The target is a DUF1801 domain-containing protein from Opitutae, possibly just one domain of it. Its binding site combines strands carrying aromatic side chains with neighboring loops.

Target sequence: MPKSATPPTVAEFLASLPADRRATITAVHQAIKKTVPKQKPFVAAGMGLGLIGYGKYRYKSASGREGEWFLIGLAAGKAYYSLHICSGGSEGYSVEKNAKKLGKVKCGRSCINFKKLEDLNLDVAMSLVKQAEKDGGINAVT

Starting binder, a 91-residue minibinder: MTKKEKVADFRSMLPPERRLAFDIVIDFALKLAKEKGKTSPKGLDKKYKLALRAFKARYEKAGGSLDAFDNEDELENYFFEAMRFFEIYIQ

Folding the sequences together gives this model.
């Protein structure tokens, strides 16, 4: 049986989370919605990981391969939460450049990993989300 | 965080049925990362296509099931999503 009939709604996705994860993800989700209200949230499966995506766009990789990606992604793991802000250019990756301002977090190039909501500097994170909408996603076509 | 730590952190977030494919694809992601900038886009695409075939073969040999993916197109998509995710997140 194919498992990809209809993706869950964001509400269904949130309801499916363990209670200890749901409150934090909901709070960040609401902040993102307020910050980029034009970007309709959707549920995606990045590498099989369920997440809430915002700002779907097409990208072209160095090999010339095209695909779809998300500007912003929000995921809950067992050990931490991950906020993906897929923005950057010749001056570097947005998250990486601002890592010291983001709180008690661990950052990759475009992701912010945090264990508790209070560990994340939400105001700074939302400023990066807003700037990413203005700047567009990494490798975006057009 | 080190690359190894970043990979382990992300792996812990994956559904169990996707972890075998992830473990295999990461080996190819590490190898292909070294080729970026050393060849043309067309040359890189050829390397990716060869790596995809090798990935599928290793996945099947390791006992991987297409039931973890709806079909072979979804397995192929997983490979390329992993390549992009590694480039943006891990590397």
């Amino acid at each position: 049986m194919p498992k990809s009939a209809t993706p869950p709604t964001v509400a269904e996705f949130l309801a499916s989370l363990p209670a200890d994860r749901r409150a934090t993800i909901t709070a960040v989700h609401q902040a993102i919605k307020k910050t980029v209200p034009k970007q309709k949230p959707f549920v995606a499966a990045g590498m099989g990981l369920g997440l809430i995506g915002y700002g779907k766009y097409r990208y072209k990789s160095a090999s010339g391969r095209e695909g779809e990606w998300f500007l912003i992604g929000l995921a809950a793991g067992k050990a931490y939460y991950s906020l993906h802000i897929c923005s950057g250019g010749s001056e570097g990756y947005s998250v990486e450049k601002n890592a010291k301002k983001l709180g008690k977090v661990k950052c990759g190039r475009s992701c912010i990993n945090f264990k508790k909501l209070e560990d994340l500097n939400l105001d700074v994170a939302m400023s990066l989300v807003k700037q990413a909408e203005k700047d567009g996603g990494i490798n975006a076509v057009t | 965080m080190t690359k190894k730590e970043k990979v382990a952190d992300f792996r812990s977030m994956l559904p169990p049925e996707r972890r075998l494919a992830f473990d295999i694809v990461i080996d190819f992601a590490l190898k292909l990362a070294k080729e970026k900038g050393k060849t043309s886009p067309k040359g890189l695409d050829k390397k990716y296509k060869l790596a995809l075939r090798a990935f599928k073969a290793r996945y099947e040999k390791a006992g991987g099931s297409l039931d973890a993916f709806d079909n072979e197109d979804e397995l192929e998509n997983y490979f390329f999503e992993a390549m992009r995710f590694f480039e943006i997140y891990i590397q």

All structures and binding effects here are computed, not measured. Each step changes the parent sequence, meaning the best binder so far.

Q: What do L44M, F80V and E87M do to the starting binder?

A: It is predicted to bind much worse. Originally, binder Leu44 in helix 3 touches target Ala62 and Ser63, while Phe80 and Glu87 in helix 4 meet target Arg65 and Arg109. The variant cannot be placed reliably, so the cause is unclear.

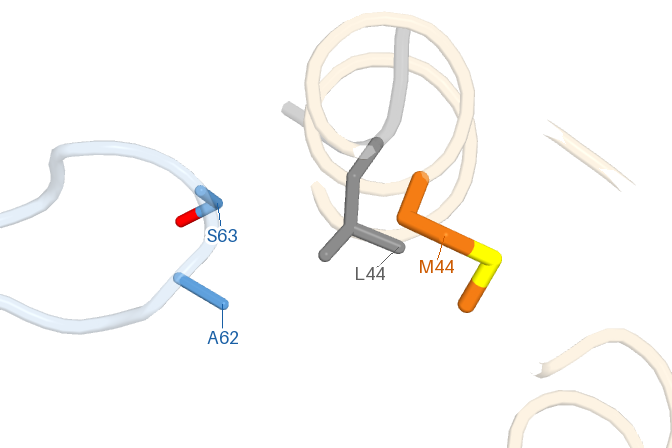
L44M overlaid on the parent's pose near target Ala62 and Ser63, with the old side chain gray, the new orange and target residues blue. Each close-up shows one of several predicted models, with close polar atoms joined by dashes; the text counts only contacts that most of the models share.

Q: How do F10M, L44P and D70F fare?

A: The predicted effect is negative. Binder Phe10 in helix 1 rests against target Met47, and loop residue Asp70 hydrogen-bonds to target Ser4. No dependable pose emerges, though proline might disturb helix 3. The starting binder stays.

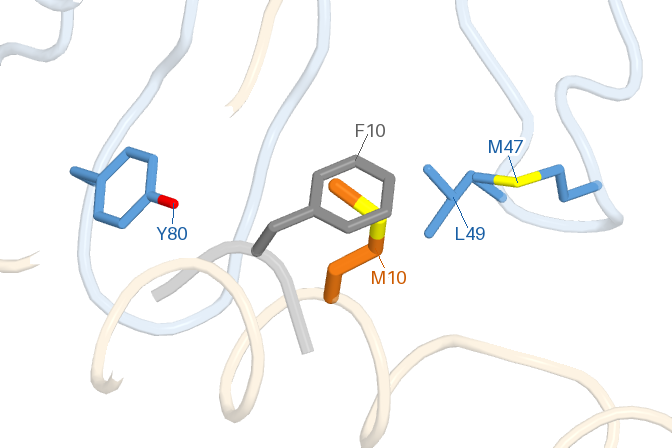
F10M with target Met47, Leu49 and Tyr80.

Q: What follows from L75I, F85A and Q91R?

A: They are predicted to boost binding greatly. In helix 4, binder Phe85 touched target Met47, Trp69 and His84, whereas Ala85 keeps only Met47. Terminal Arg91 grazes target Arg109, losing glutamine's backbone hydrogen bond, and position 75 has no lasting contact before or after.

Elsewhere, binder Glu76 gains a salt bridge to target Arg65, and Glu81 settles against target Met47. Removing the bulky ring may let the helix sit better, but no change is isolated. All three enter the parent sequence.

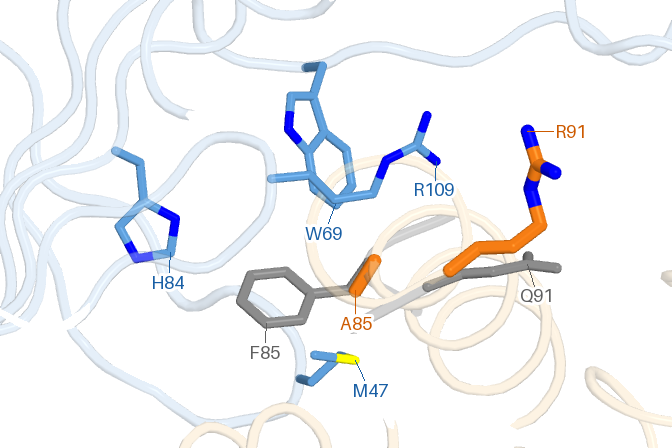
F85A and Q91R with target Met47, Trp69, His84 and Arg109.

Q: And M13L, L14F and F80Y?

A: This variant is predicted to bind far worse and is dropped. Binder Met13 in helix 1 lies against target Ala75, Gly77 and Tyr80, while branched leucine only brushes the surface. Loop residue Phe14 adds target Leu49 to its Met47 contact, but binder Phe10 loses Met47, perhaps through crowding. Binder position 80 still touches target Arg65.

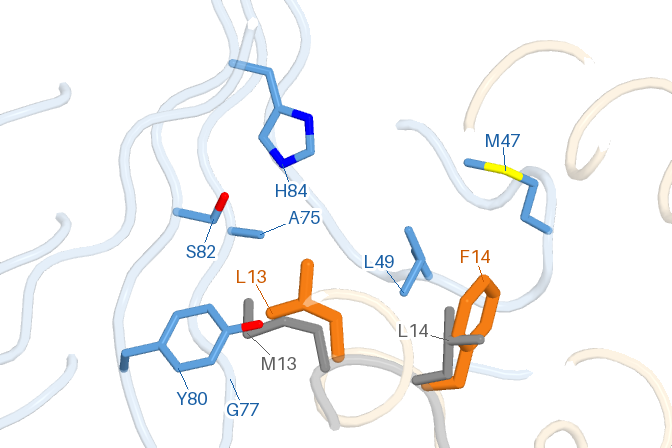
M13L and L14F with target Met47, Leu49, Ala75, Gly77 and Tyr80.

Q: What is the effect of M1Y, A68E and E87L?

A: They are predicted to destabilize the complex severely and are discarded. In the parent sequence, Met1 touches target Lys106 and Cys107, loop residue Ala68 has no regular partner, and Glu87 forms a salt bridge with target Arg109. Leucine cannot pair charges, a plausible cost, though the new pose is uncertain.

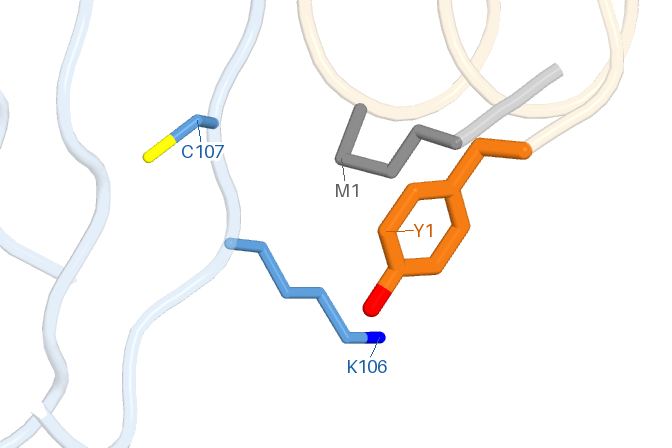
M1Y overlaid on the parent's pose near target Lys106 and Cys107.

Q: What happens with D9Q, M13S and Y48L?

A: The predicted effect is strongly negative, so the parent sequence stands. The binder shifts pose, and all three positions disengage. Lost are Asp9's backbone hydrogen bond to target Tyr80, Met13's packing, and the contact of Tyr48 in helix 3 with target Ser63. Serine may be too small to replace methionine.

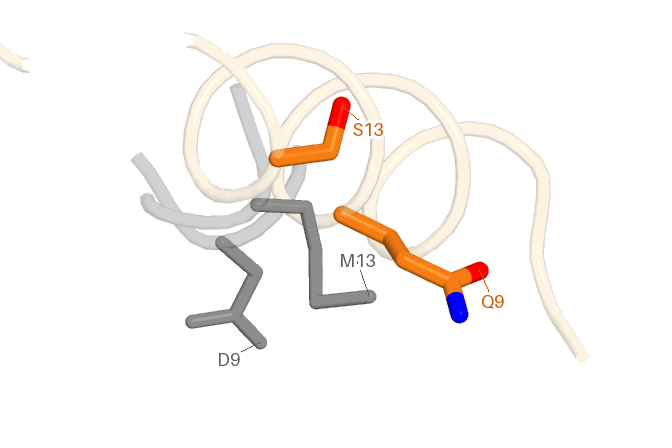
M13S and D9Q with the old binder overlaid on the new pose, where no target residue is near enough to draw.

Q: How does helix 4 take F80D, E87Y and I90D?

A: These changes are predicted to diminish binding sharply and are not kept. They remove the binder's ring beside target Arg65, its acidic partner for target Arg109, and an isoleucine that skims Arg109. New aspartates near arginines might seem attractive, but no trustworthy pose shows them pairing.

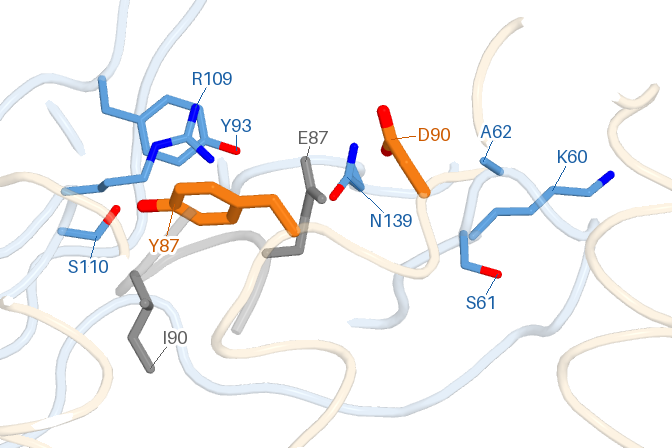
E87Y and I90D overlaid on the parent's pose near target Tyr93, Arg109 and Ser110.

Q: What comes of S12D, Y48E and F80Y?

A: The variant is predicted to bind better and becomes the parent sequence. Binder Glu48 hydrogen-bonds to target Ser63, which tyrosine merely touched. Binder Tyr80 keeps its ring against target Arg65 and adds a hydrogen bond. In helix 1, Asp12 loses serine's hydrogen bond to target Tyr80.

The new polar bonds may explain the gain, although binder Arg84 also switches partners. F80Y appeared in an earlier losing step, so its companions matter.

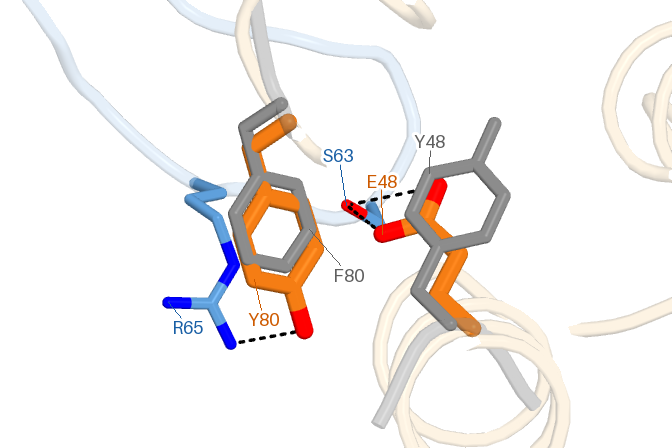
F80Y and Y48E with target Ser63 and Arg65.

Q: Where do M13Q, K49E and R91T lead?

A: They lead to much worse predicted binding and are set aside. Binder Glu49 in helix 3 turns a like-charge encounter with target Arg65 into a salt bridge, and Thr91 hydrogen-bonds to target Arg109. However, polar Gln13 makes only glancing contact where methionine fitted closely, and binder Ala85 loses target Met47. The lost packing may outweigh the new bonds.

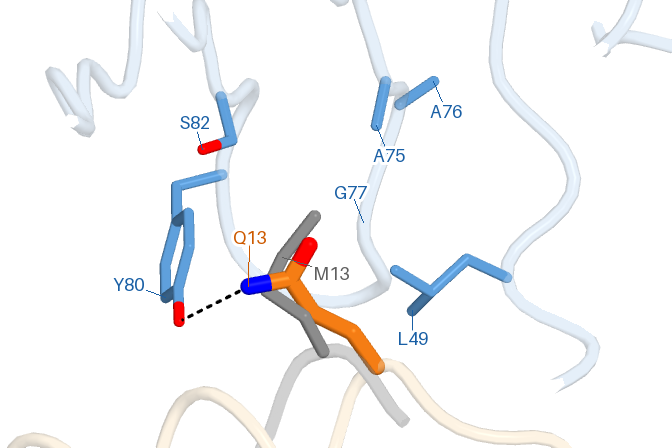
M13Q with target Leu49, Ala75, Gly77, Tyr80 and Ser82.

Q: What about M13V, R18K and Y78G?

A: The predicted effect is very negative, and the parent sequence is retained. Valine lacks methionine's reach, and glycine removes the helix 4 ring that covers target Met47. Position 18 in helix 2, previously near target Lys3, stays positive. Without a credible pose, lost packing is only a likely explanation.

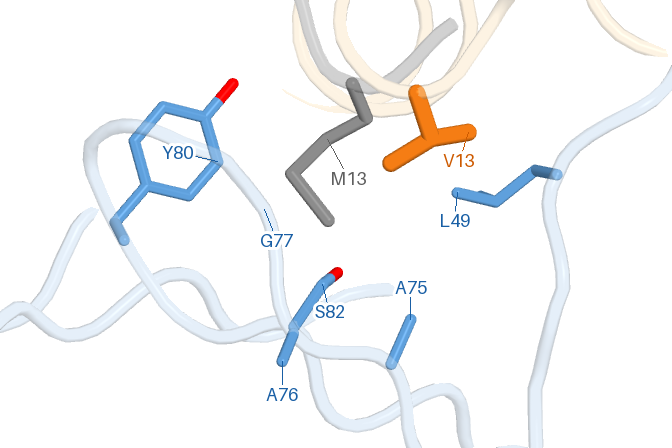
M13V overlaid on the parent's pose near target Ala75, Gly77, Tyr80 and Ser82.

Q: How do K6R, D9Y and P41A affect the complex?

A: They are predicted to stabilize it, and all are carried forward. Binder Asp9 offered a backbone hydrogen bond to target Tyr80. Tyr9 instead lies along target Lys106, Cys107, Gly108 and Asn113, hydrogen-bonding to the backbone of Lys106, Gly108 and Cys111. A ring tipped with a hydroxyl seems well suited to this exposed backbone.

Binder Arg6 in helix 1 gives up lysine's salt bridge to target Glu96 and touches like-charged Arg109, while Ala41 in helix 3 preserves contact with target Ser63. Binder Met13 shifts toward target Cys111. Tyr9 is the likeliest contributor, but is not tested alone.

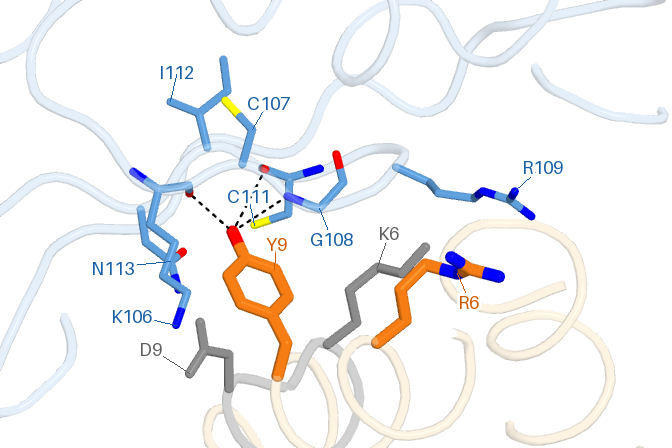
D9Y and K6R with target Lys106, Gly108, Arg109, Cys111 and Asn113.

Q: What results from R6K, Y9E and E74S?

A: The binder is predicted to bind far worse, so these are rejected. Binder Glu9 forms a salt bridge with target Lys106 and a hydrogen bond with Asn113, but loses tyrosine's broad fit, which may matter more. Lys6 returns to target Gly108, and Ser74 in helix 4 forfeits a salt bridge to target Lys3.

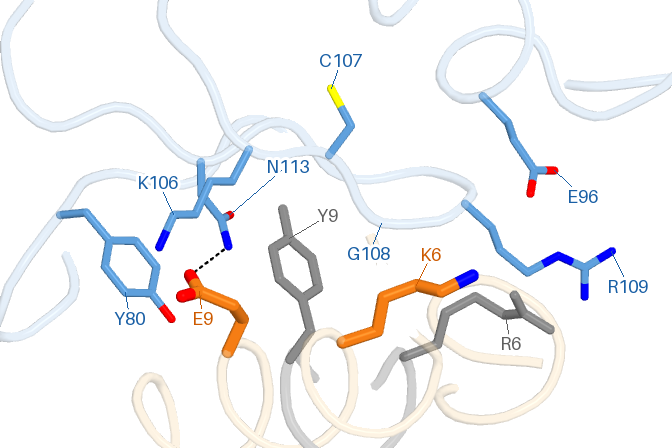
Y9E and R6K with target Tyr80, Lys106, Gly108, Arg109 and Asn113.

Q: What do A85G, E87R and I88A do?

A: They are predicted to destabilize the complex greatly and are left behind. Binder Ala85 touches target Met47, Glu87 has a backbone hydrogen bond with target Tyr93, and Ile88 nestles among target Tyr59, Trp69, Cys86 and Ile138. The variant's placement is unresolved, but the smaller side chains could leave gaps, and glycine could loosen helix 4.

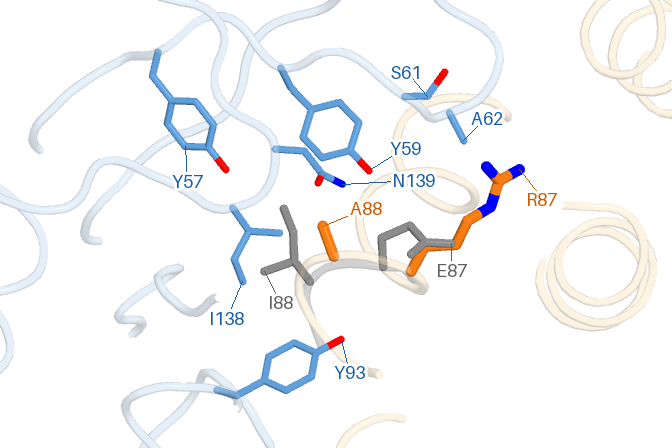
I88A and E87R overlaid on the parent's pose near target Tyr59, Tyr93 and Ile138.

Q: How do E48D, D70Y and I88M turn out?

A: Predicted binding is much worse, and the parent sequence holds. Shorter Asp48 may not reach target Ser63, and flexible Met88 may fit the hydrophobic patch less well than isoleucine. Binder Asp70 only skims target Lys3. No reliable pose confirms either explanation.

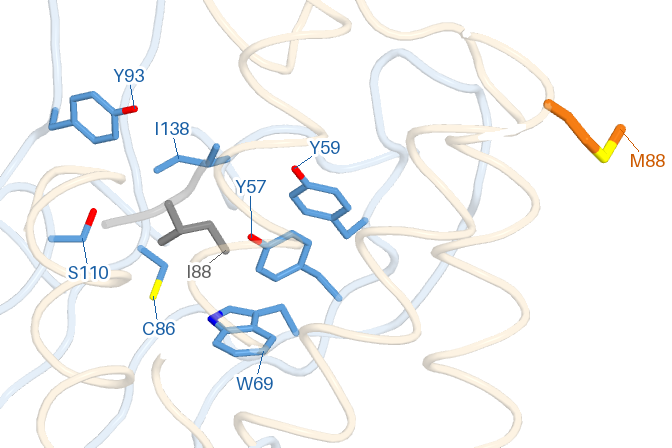
I88M overlaid on the parent's pose near target Tyr59, Trp69, Cys86 and Ile138.

Q: What is the result of R6K, K31E and Y89D?

A: They are predicted to diminish binding markedly and are not adopted. Binder Tyr89 in helix 4 contacts target Trp69, Ser110 and Cys111, and both touches and hydrogen-bonds to His84. Aspartate would put a charge in place of that ring. Binder Arg6 borders target Arg109, and Lys31 in helix 2 has no persistent partner. The variant's pose remains uncertain.

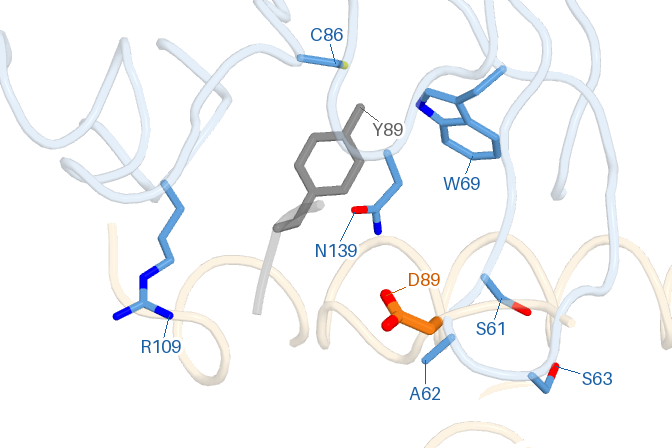
Y89D overlaid on the parent's pose near target Trp69, Cys86 and Arg109.

Q: What happens with L44Y, D70Y and Y89G?

A: The predicted effect is strongly negative, leaving the parent sequence unchanged. Bulky rings replace binder Leu44, beside target Ala62 and Ser63, and Asp70, near target Lys3. Glycine removes Tyr89's side chain entirely. No convincing pose is found, but both losing steps at position 89 fit a need for its ring.

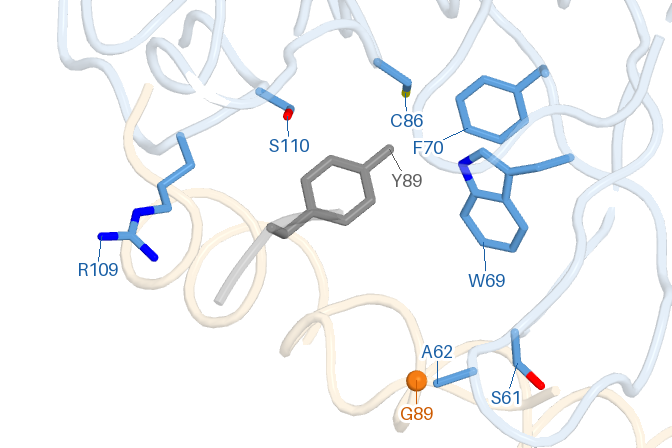
Y89G overlaid on the parent's pose near target Trp69, Cys86 and Ser110.

The best design comes from the eleventh step and carries K6R, D9Y, S12D, P41A, Y48E, L75I, F80Y, F85A and Q91R. It is predicted to bind far better than the start, with a confidently modelled interface.

Final sequence: MTKKERVAYFRDMLPPERRLAFDIVIDFALKLAKEKGKTSAKGLDKKEKLALRAFKARYEKAGGSLDAFDNEDEIENYFYEAMRAFEIYIR

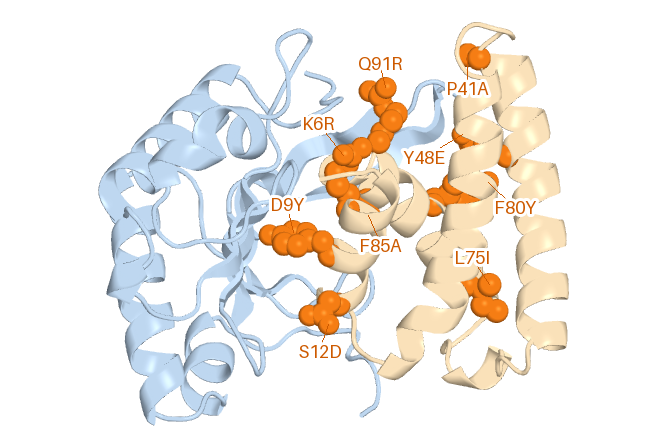
The final complex, with the target pale blue, the binder pale orange and side chains that differ from the start as orange spheres.

Since changes came in groups, preferences at single positions are inferences. The predictions favor hydrophobic cover for target Met47 from binder Phe10, Leu14, Phe22, Tyr78 and a small Ala85. They favor Ile88 and Tyr89 around target Trp69, Tyr9 along the target's Lys106 loop, and the long, unbranched Met13 beside target Tyr80. On the polar side, binder Glu48 suits target Ser63, and binder Tyr80 suits target Arg65.

The predictions discourage shrinking the main hydrophobic contacts or trading close packing for a salt bridge. Every step that replaces binder Met13, Leu44, Asp70, Glu87, Ile88 or Tyr89 is predicted to bind worse.